# A nanobody against a Tilletia stress-response A/B barrel protein

An aspartate sits on a helix in the middle of this binding site, with arginines to one side and a hydrophobic patch to the other. It belongs to the target, a stress-response A/B barrel domain-containing protein from Tilletia. All structures and binding outcomes here are computed predictions, untested by experiment.

Target sequence: MVFIHVVLVKVKPEVASSKLDEFIAHVDSLKSLDVVKEKCTAVGHGPPVIADRAQGFDYGLYTHFNSRADYEVYRDDPAHRDFVRTILAPNTDSVLAYDFDNP

Starting nanobody: AVQLQASGGGFVQPGGSLRLSCAASGFTSPIMVDGWFRQAPGKEREFVSWISVTFGATYYADSVKGRFTISRDNSKNTVYLQMNSLRAEDTATYYCAKYDASPSEDSLDPPDYWGQGTQVTVSS

The two are predicted to dock like this:
Amino acid sequence: MVFIHVVLVKVKPEVASSKLDEFIAHVDSLKSLDVVKEKCTAVGHGPPVIADRAQGFDYGLYTHFNSRADYEVYRDDPAHRDFVRTILAPNTDSVLAYDFDNP
Amino acid sequence: AVQLQASGGGFVQPGGSLRLSCAASGFTSPIMVDGWFRQAPGKEREFVSWISVTFGATYYADSVKGRFTISRDNSKNTVYLQMNSLRAEDTATYYCAKYDASPSEDSLDPPDYWGQGTQVTVSS
């Protein structure tokens, strides 16, 4: 049983136009966090392949876990909370989180 | 006990430079963000800059972009603010500040810890 955490964002226009590479590099650096190496079974991110179908979301991130409990350790980890506060919040206009189990 | 020691303030002419530092000790909770704020006489305290502890991402108030640089030495648990091209309007008491690991969904929340201020005076 895998717990799937999907996050879609709308990147702020000023970030998209002049700071997008920096934003993406910070998103990618999640892979280096100890909590991610320890708890996540997969991590990935990218722009929409078909933007017209993405409802204005222009970047996505997923993390997979063996259990809801492992996700909760990740969710509450100080490094992940730092990511939310300093990378996501200042650079995005909208964040959609969609979590589900994958048997 | 938590201690935040800000230093490096002083008197400088317009166009000059100063480097502020803030050393911290006594924290038992993880710190997520280091920041600098300032307060001029008769004005509200205002945001200057912050830096992510884990990711190194930096943010600046519009009034200081291009002139100030925040950085951090994790081995010394010390945050710095390099201030170049100083102007009279930069005259203020500068405070270092920290956000702890407490949940926050809004980066506009007030910092959890404040240091002692250090005076920066820019005058011809």

Numbering runs sequentially along each chain and follows no antibody scheme. The aspartate, Asp82, accepts hydrogen bonds from Ser52 and Thr54 in CDR2, the binder's second antigen-binding loop. Nearby, binder Phe55 lies against target Ser29, Leu33, Asp82, Phe83 and Ile87, while CDR1 and CDR3 cover target Pro78, Arg81 and Arg85. Every edit is to the binder, and each trial builds on, and is compared with, the best design so far.

## The loops around Asp82 and Arg85

After p.Val53Tyr/p.Tyr99Asp, the binder is predicted to bind more loosely. Its Val53, in CDR2, only grazes target Asp82, whereas Tyr99, in CDR3, rests against target Arg85. Aspartate might seem a natural partner for arginine, but it gives up the ring's broad surface. The variant cannot be placed reliably, so either edit could be responsible, and the starting design stays.

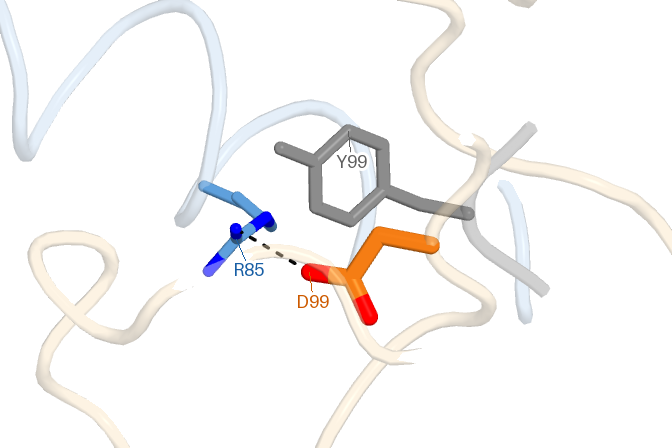
The p.Tyr99Asp edit beside target Arg85, with the old side chain gray, the new one orange and the target blue. Throughout, dashed lines are the polar contacts of just the one model drawn; the discussion ignores those that don't recur across predictions.

Once p.Ser52Thr/p.Phe55Arg is introduced, predicted binding becomes far weaker. No dependable pose emerges, and both edits are dropped. Binder Ser52 bonds to target Asp82 while tucked against Thr86, so threonine's extra methyl may crowd it. Arginine at 55 brings a charge to the largely hydrophobic patch that the phenyl ring covers.

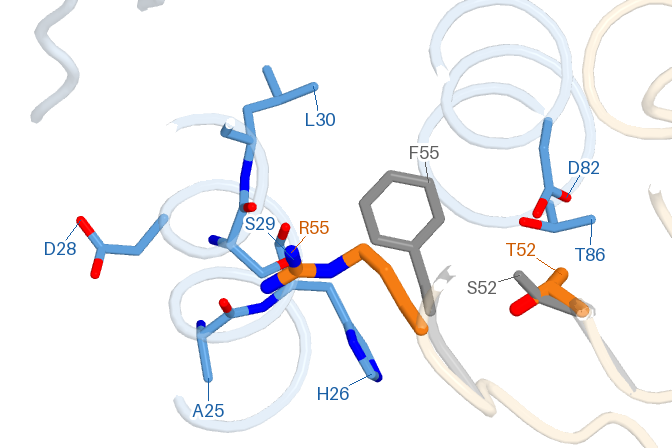
The p.Ser52Thr/p.Phe55Arg variant laid onto the earlier pose, near target His26, Ser29, Asp82 and Thr86.

The p.Phe55Arg/p.Ser107Val variant is expected to bind far less tightly than the best design so far. It too lacks a reliable pose and is discarded. Binder Ser107, in CDR3, only brushes target Arg85, making the loss of the well-surrounded Phe55 ring the likelier cause.

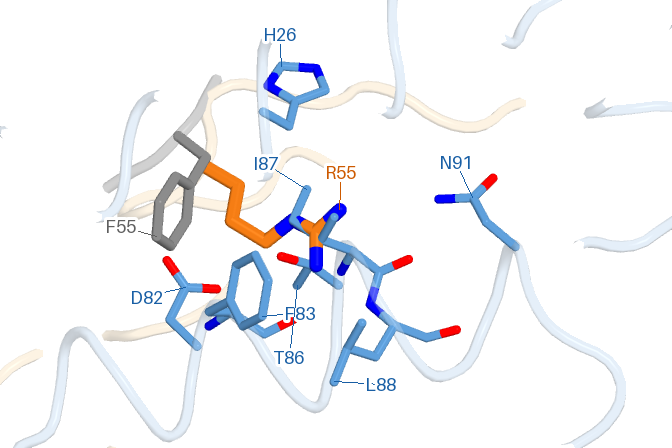
The p.Phe55Arg edit laid onto the earlier pose, near target Asp82, Phe83 and Ile87.

After p.Ser52His/p.Asp109Tyr, modelled binding is much looser. Binder Asp109, in CDR3, hardly reaches target Arg85, so suspicion falls on histidine, whose ring may not fit serine's place beside target Asp82 and Thr86. No trustworthy pose is available to confirm this, and neither edit is kept.

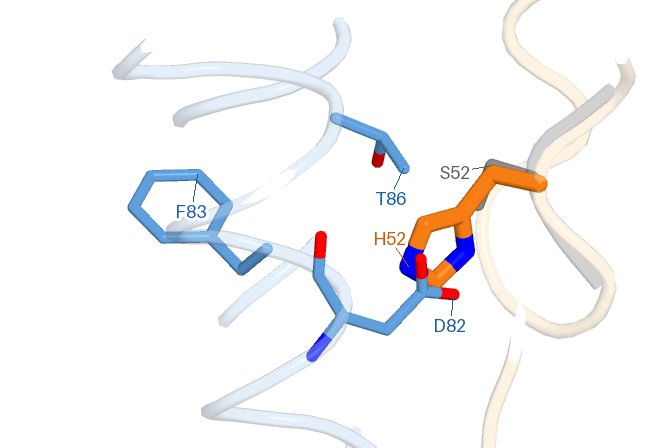
The p.Ser52His edit laid onto the earlier pose, with target Asp82, Phe83 and Thr86.

With p.Met32His/p.Ser52Tyr introduced, the nanobody becomes a far weaker binder in the prediction. Its placement is uncertain, and the starting design stands. In CDR1, flexible Met32 lies along target Arg81, Asp82 and Arg85, a surface that a rigid, polar histidine may follow poorly. Tyrosine at 52 keeps a hydroxyl but probably carries it too far out to replace serine's.

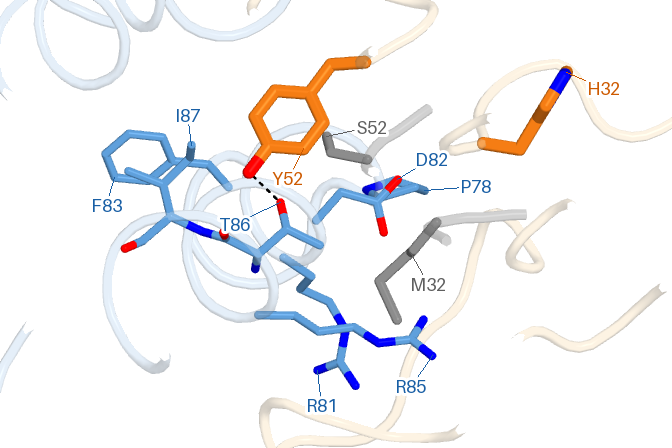
The p.Met32His/p.Ser52Tyr edits near target Arg81, Asp82, Arg85 and Thr86.

The p.Ser52Met/p.Ser102Asn variant is predicted to hold the target far less tightly. It finds no convincing pose and is set aside. Binder Ser102, in CDR3, reaches target Arg81 through a backbone hydrogen bond, which asparagine could in principle preserve. Methionine at 52 adds bulk and cannot donate serine's bond to target Asp82, a more plausible source of trouble.

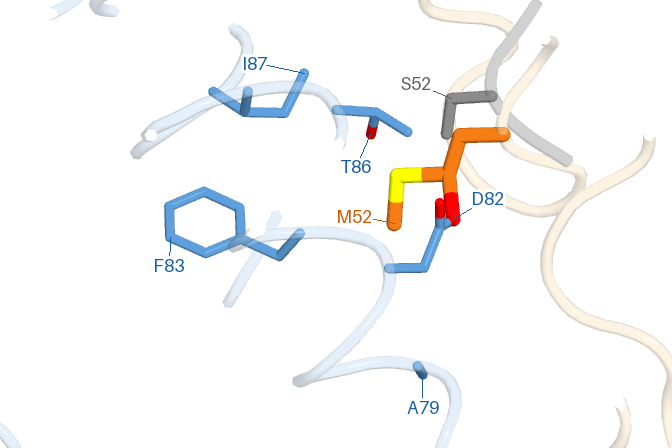
The p.Ser52Met edit near target Asp82, Phe83 and Thr86.

## The helix face and its hydrophobic rim

After p.Met32Ile/p.Val33Gly/p.Thr54Val, the binder is expected to bind about as before. Its Ile32 keeps methionine's contacts and adds target Pro78, while Gly33 gives up only marginal ones. Binder Val54 loses threonine's side-chain hydrogen bond to target Asp82, but keeps the backbone bond and meets Ala79. Elsewhere, binder Ser52 gains a hydrogen bond to target Thr86, and binder Asp112 a salt bridge to target Arg85. Gains and losses may cancel, and the edits are not carried forward.

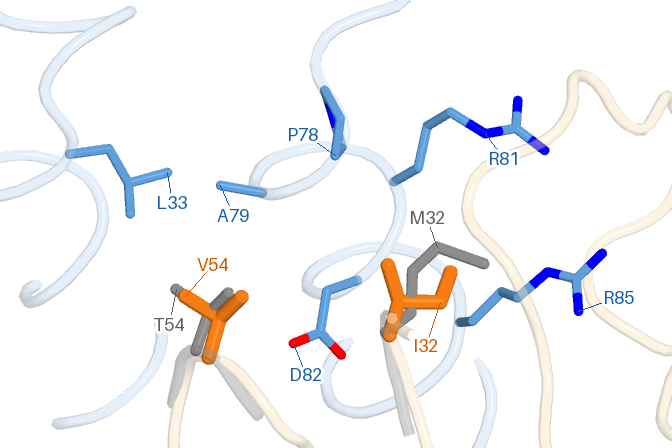
The p.Met32Ile/p.Thr54Val edits near target Pro78, Ala79, Arg81, Asp82 and Arg85.

Once p.Ser52Asn/p.Phe55Val/p.Pro103Asp is introduced, computed binding becomes much weaker. The pose is unresolved, and the edits are dropped. Valine is hydrophobic but probably too short to span the patch under binder Phe55, and asparagine is polar but larger than serine. Binder Pro103, which leans on target Arg81, is also replaced, so the causes cannot be separated.

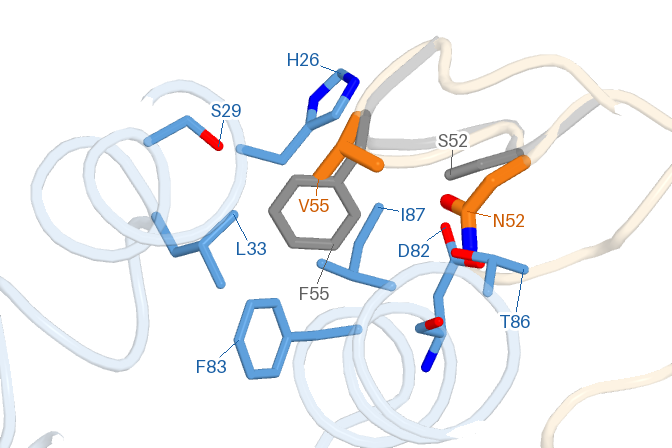
The p.Ser52Asn/p.Phe55Val edits laid onto the earlier pose, near target Leu33, Asp82, Phe83 and Ile87.

The p.Met32Ile/p.Ala57Ile/p.Ser102Phe variant is predicted to bind far more tightly, and becomes the best design so far. Binder Ile32 again adds target Pro78. In CDR2, Ile57 retains alanine's contact with target His26 and extends to Ile87, plausibly burying more of the hydrophobic patch. Binder Phe102 trades a backbone hydrogen bond to target Arg81 for packing against Asp76 and Arg81.

Other binder residues also engage: Val53 and Asp100 gain backbone hydrogen bonds to target Asp82 and Arg85 respectively, and Thr54 meets target Ala79. No edit can take sole credit, particularly as Ile32 also appears in a neutral trial.

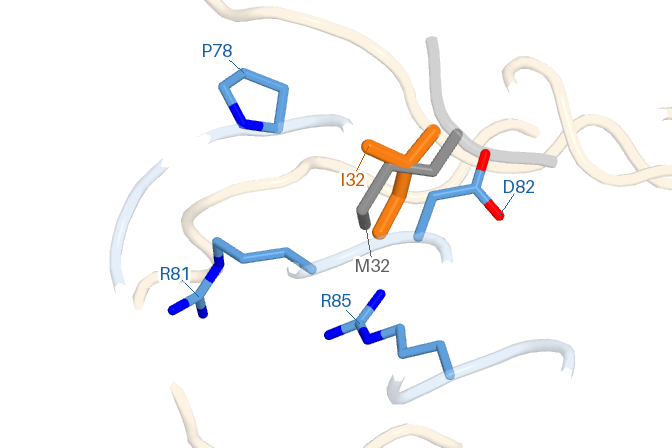
The p.Met32Ile edit with target Pro78, Arg81, Asp82 and Arg85.

## The surface around Thr86 and Pro90

After p.Trp50Ser/p.Ile57His/p.Ala101Trp, predicted binding is far looser. No clear pose results, and nothing is kept. Serine probably cannot replace the CDR2 tryptophan's cover of target Thr86 and Pro90. Histidine puts a polar ring beside target Ile87, and tryptophan at 101 may be too large where alanine meets target Pro78.

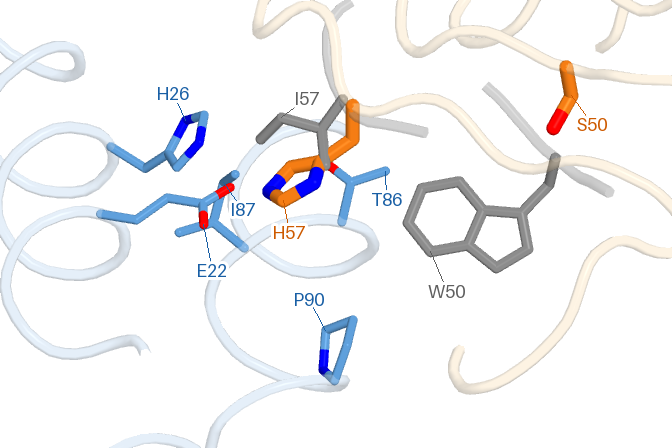
The p.Trp50Ser/p.Ile57His edits near target His26, Thr86, Ile87 and Pro90.

Once p.Trp50Thr/p.Phe55Arg is introduced, the nanobody is modelled as a much weaker binder. It cannot be positioned reliably, and the edits are discarded. Both remove aromatic rings from the helix face, probably costing nonpolar contact. Arg55 has now accompanied a large drop with three different partner edits, which strengthens the case against it.

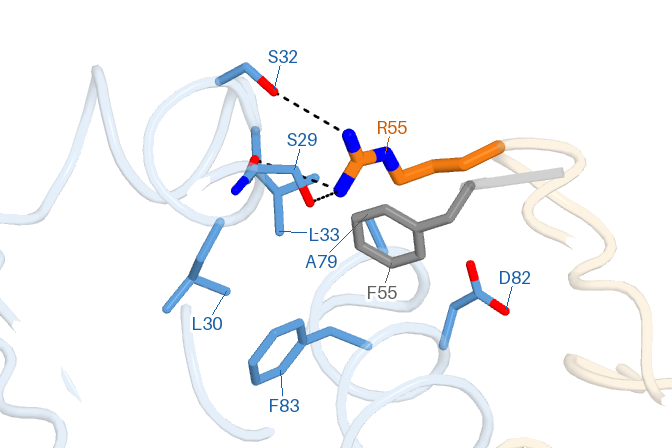
The p.Phe55Arg edit near target Ser29, Leu33, Asp82 and Phe83.

The p.Trp50Tyr/p.Ser52His variant is expected to bind far less tightly than the best design so far. It has no settled pose and is not retained. Tyrosine preserves an aromatic ring for target Thr86 and Pro90, so histidine crowding target Asp82 is again a reasonable suspect, although the smaller ring at 50 may contribute.

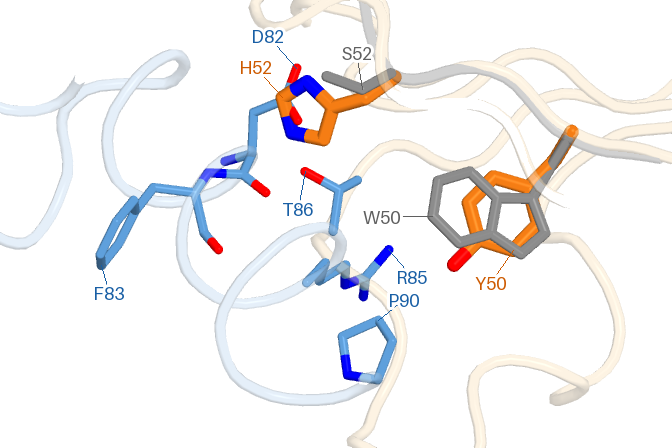
The p.Trp50Tyr/p.Ser52His variant laid onto the earlier pose, near target Asp82, Thr86 and Pro90.

## Arg81 and its neighbours

After p.Pro103Ser/p.Ser104Glu, the binder is predicted to bind tighter, and both edits are carried forward. Its Pro103 only skims target Arg81 and Arg85 in the preceding design, whereas Ser103 makes a backbone hydrogen bond to Arg81. Position 104 goes from no lasting contact to a glancing one with that arginine. Binder Glu105 gains backbone bonds to both arginines, while Phe102 leaves target Asp76. Removing proline may let CDR3 settle differently, and the added negative charge may suit this basic surface.

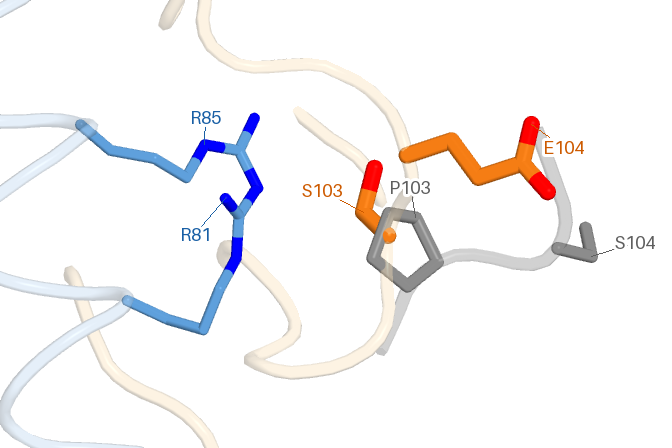
The p.Pro103Ser/p.Ser104Glu edits with target Arg81 and Arg85.

With p.Thr54Phe/p.Ala101Leu/p.Ser107Asp introduced, predicted binding becomes far weaker, and the edits are dropped. Binder Phe54 reaches target Pro78 but forfeits the side-chain hydrogen bond to Asp82. In CDR3, Leu101 adds contact with target Arg81, and Asp107 keeps the backbone bond to target Arg85. However, binder Glu105 and Asp106 lose their backbone bond and salt bridge to Arg81, and binder Leu108 leaves Arg85. Since Val54 also lacks a hydroxyl in a neutral trial, added bulk or a disturbed CDR3 seems a better explanation than that bond alone.

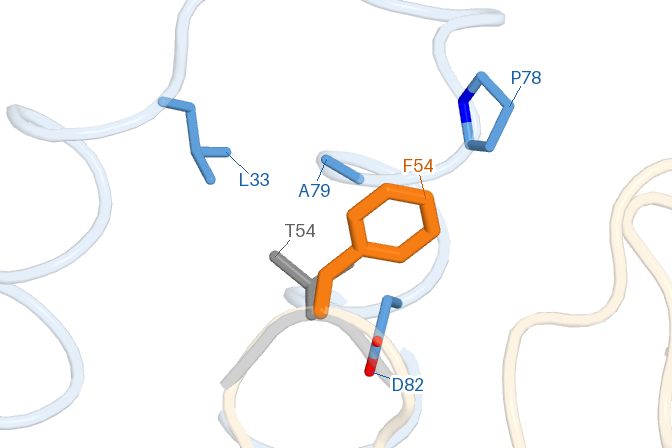
The p.Thr54Phe edit with target Leu33, Pro78, Ala79 and Asp82.

The p.Val53Met/p.Phe102Trp variant is expected to bind more tightly, and becomes the best design so far. The contacts do not explain why. Binder position 53 makes the same backbone hydrogen bond to target Asp82, and neither the old nor the new ring at 102 touches the target consistently.

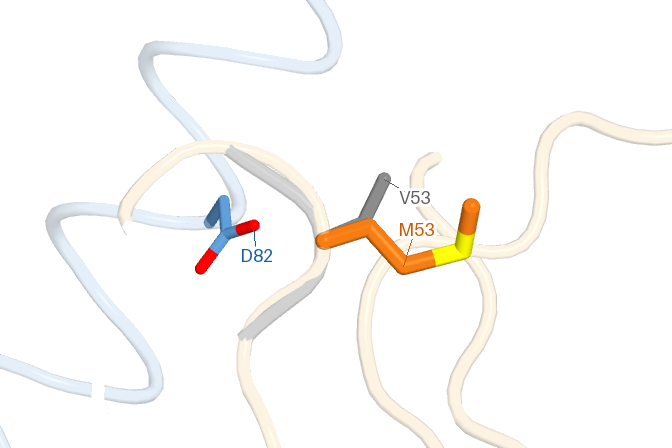
The p.Val53Met edit with target Asp82.

After p.Met53Val/p.Asp106Asn/p.Pro110Glu, modelled binding is about the same, and the edits are not kept. Binder Val53 retains the backbone bond to target Asp82. Binder Asn106 offers target Arg81 a hydrogen bond in place of a salt bridge and loses contact with Val84. Unlike proline, binder Glu110 just reaches target Arg85, while binder Val33 loses contact with target Thr86. The salt bridge and Met53 therefore appear replaceable, at least in this combination.

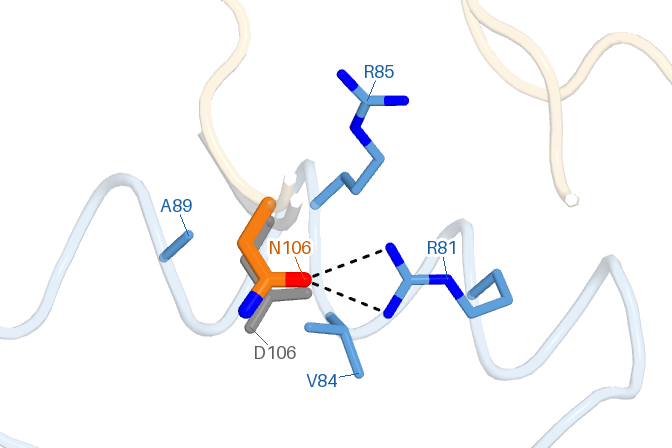
The p.Asp106Asn edit with target Arg81, Val84, Arg85 and Ala89.

## The whole interface

The best design overall carries p.Met32Ile/p.Val53Met/p.Ala57Ile/p.Ser102Trp/p.Pro103Ser/p.Ser104Glu. Its interface is modelled with confidence, and it is predicted to bind far more tightly than the start.

Final nanobody: AVQLQASGGGFVQPGGSLRLSCAASGFTSPIIVDGWFRQAPGKEREFVSWISMTFGITYYADSVKGRFTISRDNSKNTVYLQMNSLRAEDTATYYCAKYDAWSEEDSLDPPDYWGQGTQVTVSS

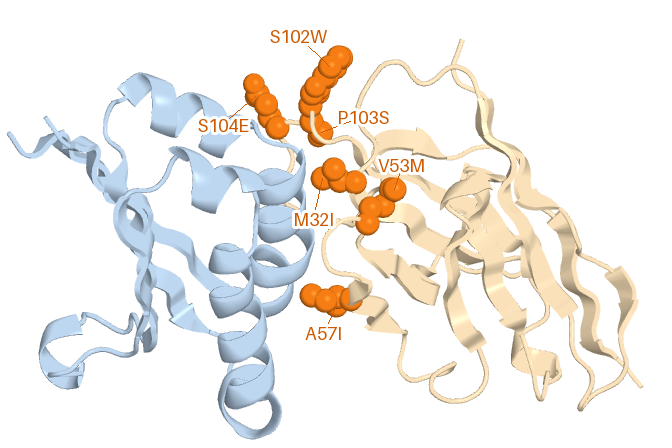
The final complex, with the target pale blue, the binder pale orange and side chains that differ from the start as orange spheres.

The predictions favor a CDR2 with small, hydrogen-bonding Ser52 beside target Asp82, aromatic Phe55 over target Leu33, Phe83 and Ile87, and broad Trp50 against target Thr86. Every variant that replaces one of these fares far worse, though none is changed alone. Around them, the favored binder has hydrophobic Ile32 and Ile57 reaching target Pro78 and Ile87 respectively. Its CDR3 meets target Arg81 and Arg85 through backbone hydrogen bonds, acidic side chains and the Tyr99 ring.

The predictions argue against enlarging binder position 52, putting arginine or a short side chain at 55, shrinking 50, and adding bulk at 54 and 101 together.